# Designing a minibinder against a YqcC-like protein

The target is a YqcC-like domain-containing protein from Gammaproteobacteria.

Target sequence: MRLPKEQQTSILLTQLSQELEMLTLWQQCRPNLCEMASTLPFHYDTLTFEQWLQFVFIERINLMIEENQPLPSEILLLPMAEESFKKLGNKANNLIDIIAQLDCLFSGHDD

Its binding site combines helical residues, including Trp52, Val56, Met80 and Glu83, with loops bearing Asp45, Leu47, Glu74 and Leu76. The binder, 92 residues long, meets this surface mainly through its helices 1 and 3.

Starting binder sequence: SKEELLEELSEFFQRMKRQAFTLVYALVNEVVDKEEVKKYFEEWQKETRKELEEMAEKIKKEGENSEEQIELLERIEESFKAATKFFEFLAQ

Predicted structure:
């Protein structure tokens, strides 16, 4: 009937990656780890939300799915996304919709 | 003023988010020793809670029919809790 939660999540993460690319928010190079280490603890505000999505959230959740590990029981991304992308206005509508679907998927299920 | 406090809350939200994101990245990629990241995360939690309390008091003191301010603060608090849970999930 419905796809398993892991498969639904994987589809949404693919859509998320594609949308980030379309909006030119997907970068080719990872953040420099040595520079980040030198800024802790004083400058640990360097990663943007789109960088975190690309290099933490998408990667870790996909890895958990591939390794058949439990997914987080609760995720809430939408407030952070709305604040982070508000300057994009309507250009971010599809991106926000994908993130809302991820929050919905992880917040609970219909009976 | 209402607009000035909303801007202050928004700037705080942006800063808090970026700090949380960076700490999770450091944890996952072992940028420094894992126990050091956990110490930085605990300090971040303490400072962020203190700032949230200060913002809440400022809203009460300067509140000008401030449902928007209260709603934004509530979203910040929800995001702080969610970021904390995600870090703890990955750190286990």
């Amino acid at each position: 009937m419905r796809l398993p939660k892991e498969q639904q999540t994987s589809i949404l993460l693919t859509q998320l990656s594609q949308e980030l690319e379309m909006l030119t928010l997907w970068q080719q190079c990872r953040p420099n780890l040595c520079e980040m280490a030198s800024t802790l603890p004083f400058h640990y505000d360097t990663l943007t939300f789109e960088q975190w999505l690309q290099f933490v959230f998408i990667e870790r959740i996909n890895l958990m799915i591939e390794e058949n590990q439990p997914l987080p029981s609760e995720i809430l991304l939408l407030p952070m996304a709305e604040e982070s992308f508000k300057k994009l206005g309507n250009k971010a509508n599809n991106l926000i919709d994908i993130i809302a679907q991820l929050d919905c998927l992880f917040s609970g299920h219909d009976d | 003023s209402k607009e000035e406090l909303l801007e202050e809350l928004s700037e705080f939200f942006q800063r808090m988010k970026r700090q949380a994101f960076t700490l999770v990245y450091a944890l996952v990629n072992e940028v420094v020793d894992k126990e050091e990241v956990k110490k930085y995360f605990e300090e971040w939690q303490k400072e962020t809670r203190k700032e949230l309390e200060e913002m809440a008091e400022k809203i009460k003191k300067e509140g000008e029919n401030s449902e928007e301010q209260i709603e934004l603060l509530e979203r910040i608090e929800e995001s702080f809790k969610a970021a904390t849970k995600f870090f703890e999930f990955l750190a286990q």

Every structure and outcome described here is computed, and none is measured. Each mutant is made from and compared with the parent sequence, meaning the best design up to that point. Substitutions are always in the binder.

## The middle of helix 1

Arg18Glu, combined with Lys85Glu in helix 3, is strongly disfavored by the calculation. In the parent, Arg18 hydrogen-bonds to the backbone of target Asp45 and lies against target Leu47 and Thr48, while Lys85 forms a salt bridge with target Glu74. The mutant yields no reliable model of the complex. Both substitutions put negative charge near a target carboxylate, so repulsion is plausible, but their effects cannot be separated.

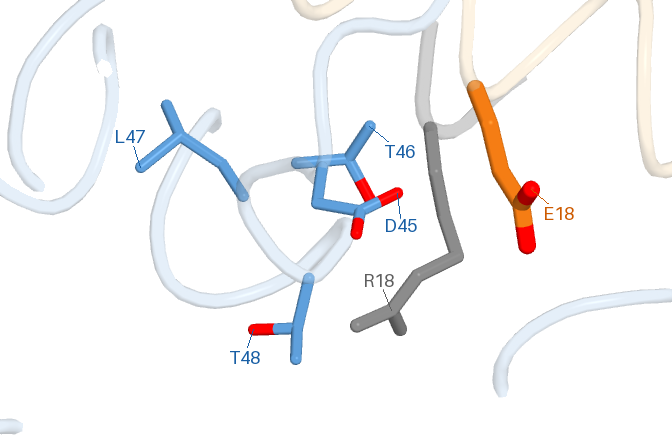
Arg18Glu beside target Asp45, Leu47 and Thr48, with the old side chain in gray, the new one in orange and target residues in blue. Here and below, any dashes link polar atoms that lie close in one sampled model; the text goes by what most predictions agree on, which may be fewer bonds.

Tyr25Arg is predicted to diminish binding. The tyrosine hydrogen-bonds to the backbone of target Pro31 and nestles among target Leu33, Met36, Leu47, Phe55 and Val56. Arginine gains a salt bridge with target Asp45 but loses the backbone bond and part of the packing. An ion pair appears to be poor compensation for a ring in this nonpolar pocket.

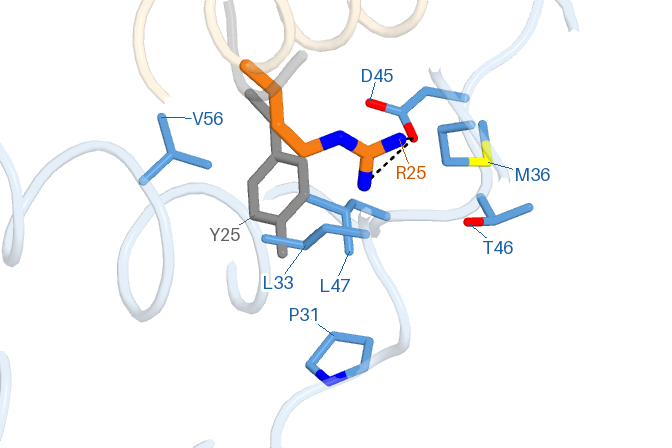
Tyr25Arg with target Pro31, Leu33, Met36, Asp45, Leu47 and Val56.

Arg18Tyr is predicted to be deleterious. Tyrosine rests on target Asp45 and Thr46, without arginine's backbone hydrogen bond or its contacts with target Leu47 and Thr48. Binder Thr22 also loses its bond to the target Leu47 backbone. A long, flexible cation seems to suit this loop better than a rigid ring.

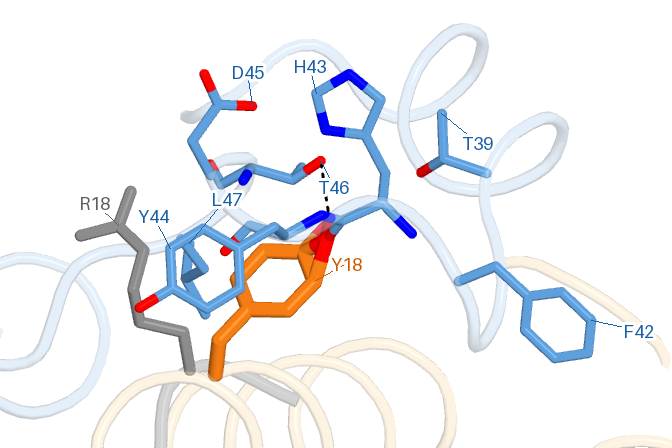
Arg18Tyr near target Asp45, Thr46 and Leu47.

With Phe21Met, computed binding goes down. Methionine keeps the ring's contacts with target Phe49 and Trp52 but gives up target Leu47, Thr48 and Met80. Neighboring binder residues lose contacts too, so the cost may reflect a wider rearrangement more than side-chain size.

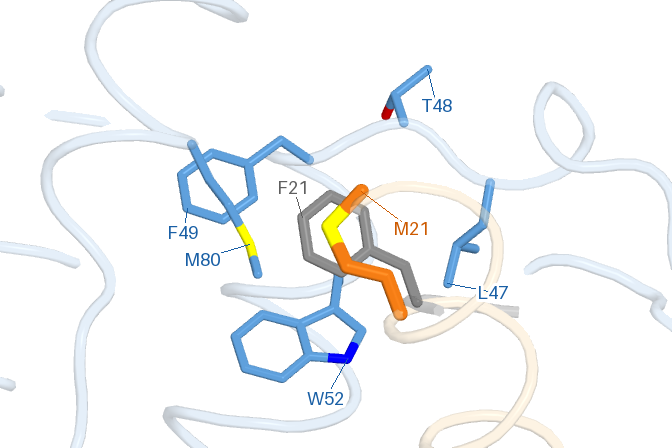
Phe21Met among target Leu47, Thr48, Phe49, Trp52 and Met80.

## The flank around target Pro79 and Met80

Phe13His with Arg18Thr, both in helix 1, is predicted to be very harmful. Histidine puts a more polar ring where phenylalanine covers target Met80 and Glu83, and threonine is probably too short to reproduce arginine's hold on the target's Asp45 loop. No dependable binding arrangement emerges, and either substitution could be responsible.

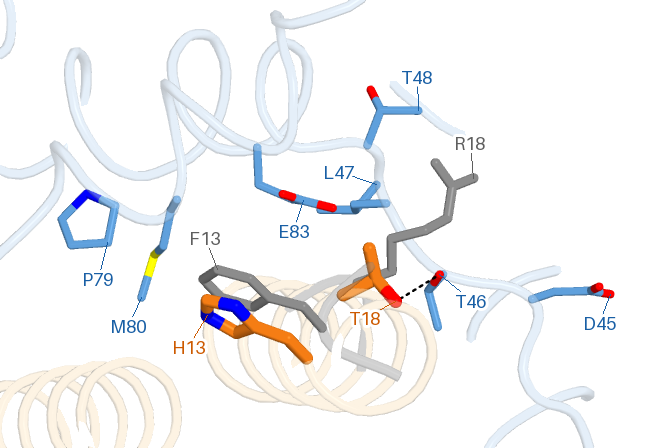
Phe13His and Arg18Thr with target Asp45, Leu47, Thr48, Met80 and Glu83.

Glu78His, in helix 3, is disfavored by the calculation. Glutamate only grazes target Leu76 and Pro79, and histidine grazes just the leucine. Such faint contacts do not explain the result.

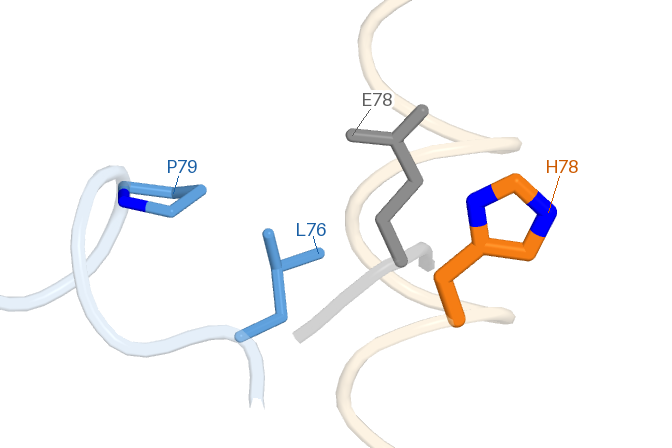
Glu78His near target Leu76 and Pro79.

Phe13Ser is predicted to be harmful. Serine leaves target Met80 and hardly reaches target Glu83. The hydrogen bond from binder Ser10 to that glutamate disappears, as does helix 3 packing on target Pro79 and Met80. The phenyl ring apparently helps seat this whole flank.

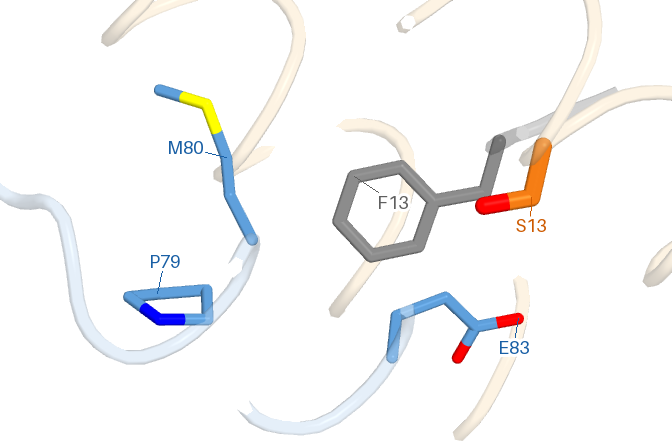
Phe13Ser facing target Pro79, Met80 and Glu83.

## The contact faces of helices 1 and 3

Val24Gln, in helix 1, is predicted to boost binding. Valine merely brushes target Trp52 and Val56, whereas the longer glutamine hydrogen-bonds to the tryptophan. Binder Arg18 also gains a bond to the target Leu47 backbone. The likely lesson is that an aromatic patch can offer a polar partner, here the indole NH. This mutant becomes the parent sequence.

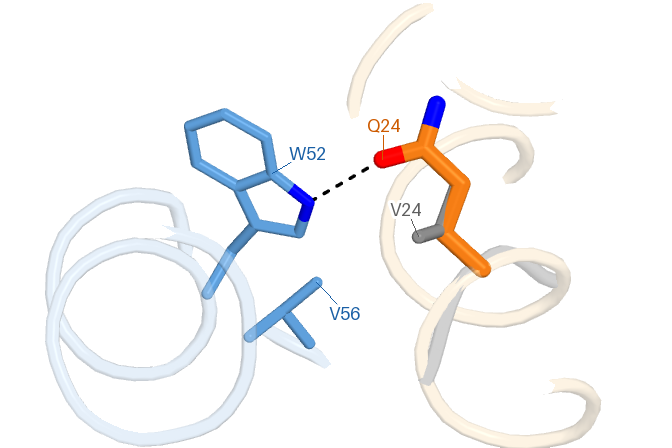
Val24Gln beside target Trp52 and Val56.

Next door, Leu23Asp is predicted to diminish binding sharply. Leucine lies against target Phe42, and with aspartate the complex can no longer be modelled with confidence. A carboxylate is probably costly to desolvate against that ring, and aspartate may also weaken the helix.

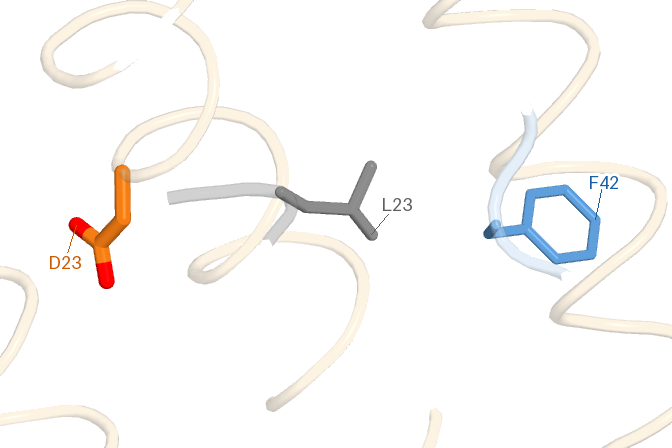
Leu23Asp, laid onto the parent's pose, beside target Phe42.

With Ala82Asp, in helix 3, computed binding goes down steeply. Alanine packs against target Leu76, but aspartate finds no stable partner, and helix 1 loses contacts with target Met80 and Leu47. A larger, charged group seems to disturb a close nonpolar fit.

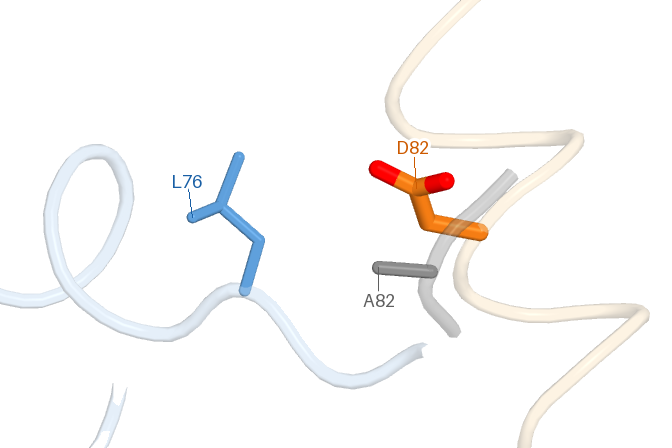
Ala82Asp opposite target Leu76.

Tyr25Glu is predicted to be severely deleterious. Glutamate forms a salt bridge with target Arg30 and still touches target Leu33, Leu47 and Val56, but loses target Pro31 and Phe55. Binder Asn29 also loses its hydrogen bond to that arginine. Either charge can thus find a partner from position 25, yet neither seems to replace tyrosine's packing and backbone bond.

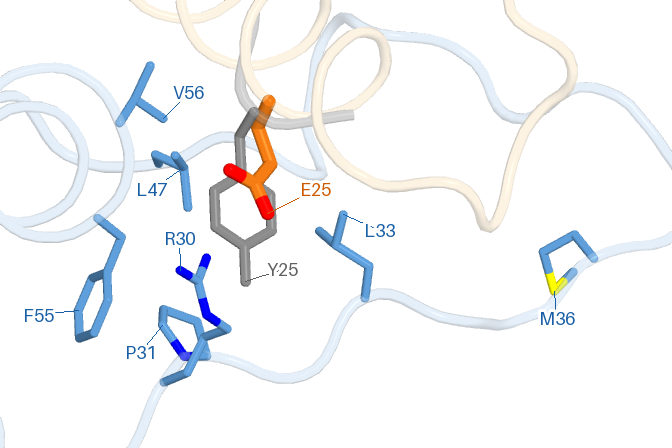
Tyr25Glu with target Arg30, Pro31, Leu33, Leu47, Phe55 and Val56.

## Polar contacts along the site

Lys17Arg, in helix 1, is disfavored by the calculation. Both side chains pack on target Met80 and bond to its backbone, but arginine trades a hydrogen bond with target Ser84 for contact with target Glu83. Binder Phe13 loses its packing on the methionine, which suggests that the broad guanidinium group disturbs the local fit.

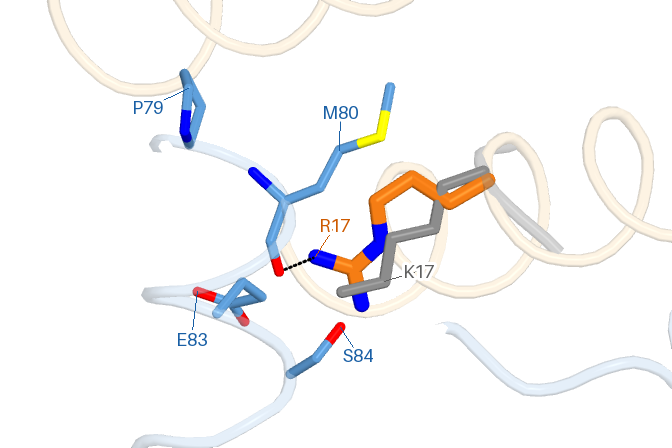
Lys17Arg near target Met80, Glu83 and Ser84.

Lys85Leu, in helix 3, is predicted to be beneficial. Leucine gives up lysine's salt bridge with target Glu74 while still packing against that residue. Elsewhere, binder Ser10 gains a hydrogen bond to target Lys86, and binder Thr22 gains one to the target Tyr44 backbone. The ion pair may be worth little in competition with water, though the gain could also come from these distant adjustments. Leu85 joins Gln24 in the parent sequence.

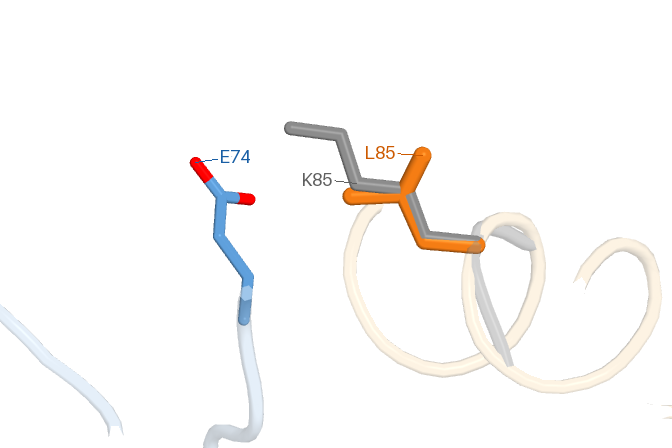
Lys85Leu against target Glu74.

Thr22Val in helix 1, together with Phe86Arg in helix 3, is predicted to be highly deleterious. Valine lacks the hydroxyl of a threonine that hydrogen-bonds to the target backbone at Tyr44, Thr46 and Leu47. Arginine brings charge to where phenylalanine meets target Trp52, Phe57 and Pro72. No credible complex is obtained, and the damage cannot be assigned to either substitution alone.

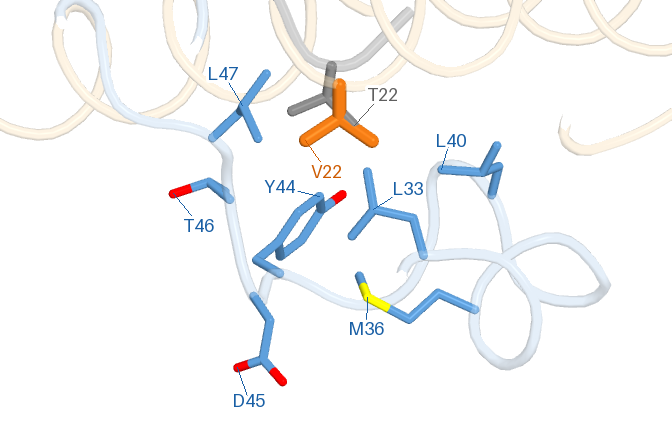
Thr22Val with target Met36, Tyr44, Thr46 and Leu47.

Lys17Ile with Gln19Thr, both in helix 1, is favored by the calculation. Isoleucine keeps the packing on target Met80 but drops lysine's contacts with target Glu83 and Ser84, while threonine largely withdraws from target Tyr44. Binder Gln14 now hydrogen-bonds to target Glu83. A nonpolar partner may suit the methionine, although neither substitution is tested alone. Both pass into the parent sequence.

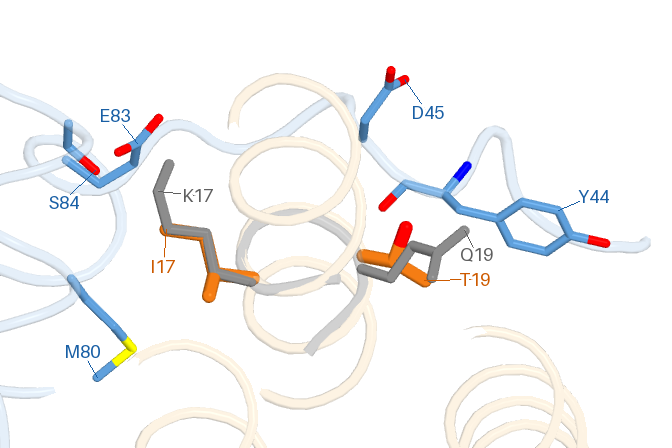
Lys17Ile and Gln19Thr with target Tyr44, Met80, Glu83 and Ser84.

## The target's loops and aromatic patch

Thr19Leu is predicted to be neutral. Threonine skims target Tyr44, and leucine skims target Pro41, Phe42 and Thr46. Neither engages the loop firmly, which may be why the exchange matters little. The parent keeps threonine.

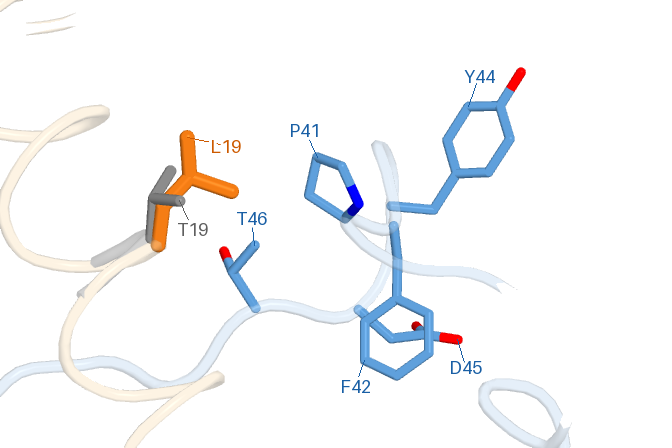
Thr19Leu near target Pro41, Phe42, Tyr44 and Thr46.

Phe21Ala with Glu78Gln is predicted to be harmless, though no improvement, and is not carried forward. Alanine retains target Trp52 but loses target Phe49 and Met80, and glutamine touches target Leu76 more lightly than glutamate does. Binder Ile17 now reaches target Phe49 and Glu83, perhaps making up for the missing ring. The earlier methionine mutant, built on a parent with Lys17, lacked that neighbor.

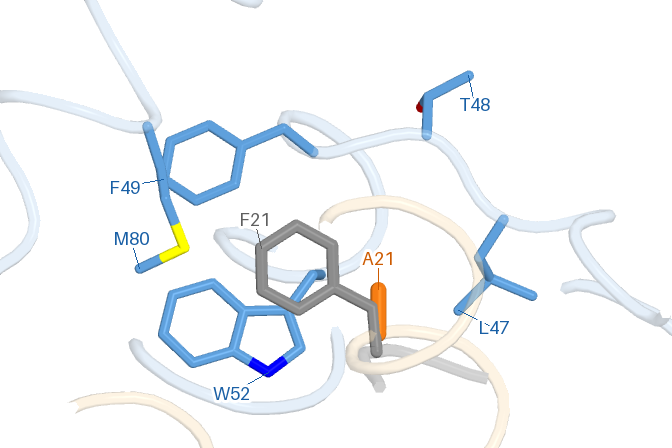
Phe21Ala with target Phe49, Trp52 and Met80.

With Glu78Gln alone, computed binding stays about level, and the parent is unchanged. Both side chains pack on target Leu76, so the charge appears unimportant. This also suggests that Ala21 is tolerated in its own right in this parent, without rescue by glutamine.

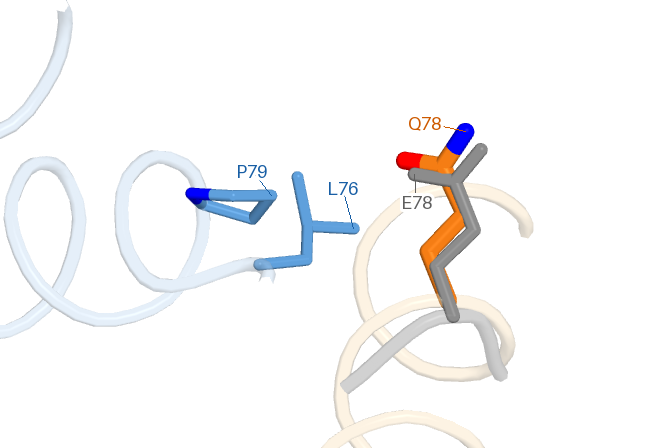
Glu78Gln beside target Leu76 and Pro79.

Phe86Val is predicted to diminish binding. Phenylalanine extends from helix 3 to target Trp52 and Phe57, whereas valine contacts only target Ile75. Nonpolar character alone seems insufficient, probably because the side chain must be long enough to reach the aromatic patch.

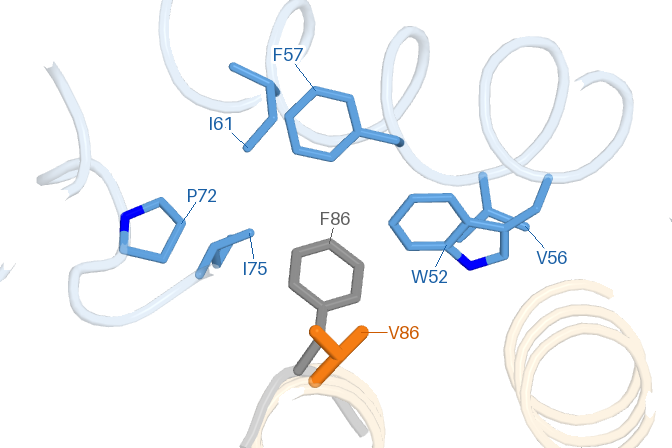
Phe86Val with target Trp52, Phe57 and Ile75.

## What the target wants from a binder

The best design carries Lys17Ile, Gln19Thr, Val24Gln and Lys85Leu. It has a confidently modelled interface and is predicted to bind far better than the starting design.

Final binder sequence: SKEELLEELSEFFQRMIRTAFTLQYALVNEVVDKEEVKKYFEEWQKETRKELEEMAEKIKKEGENSEEQIELLERIEESFKAATLFFEFLAQ

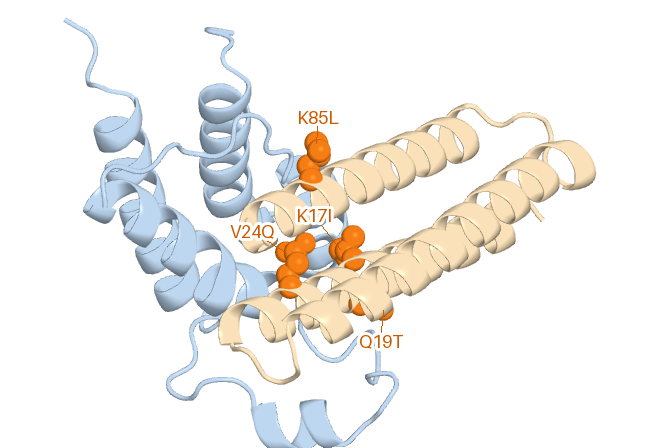
The final complex, with the target in pale blue, the binder in pale orange and side chains that differ from the start as orange spheres.

The predictions favor aromatic anchors at three binder positions: Tyr25 in the pocket by target Pro31 and Phe55, Phe13 over target Met80, and Phe86 against target Trp52 and Phe57. Binder Phe21 also contributes packing, but appears dispensable in the final background. Binder Phe89 lies on target Met64 and Pro72 and is untested.

Among the binder's polar residues, the predictions favor Gln24 as a hydrogen-bond partner for target Trp52 and Arg18 along the target's Leu47 loop. Thr22 bonds to the backbone of that loop, although its value is not isolated. Leucine is preferred to lysine at binder position 85, and Ile17 is favored in combination with Thr19. Position 19 also accepts leucine, and position 78 accepts glutamine but not histidine.

The predictions argue against shrinking the anchors at binder positions 13 and 86, placing either charge at 25, or putting aspartate in place of Leu23 or Ala82. On this target, they favor close nonpolar packing and well-placed hydrogen bonds over salt bridges gained at the expense of that packing.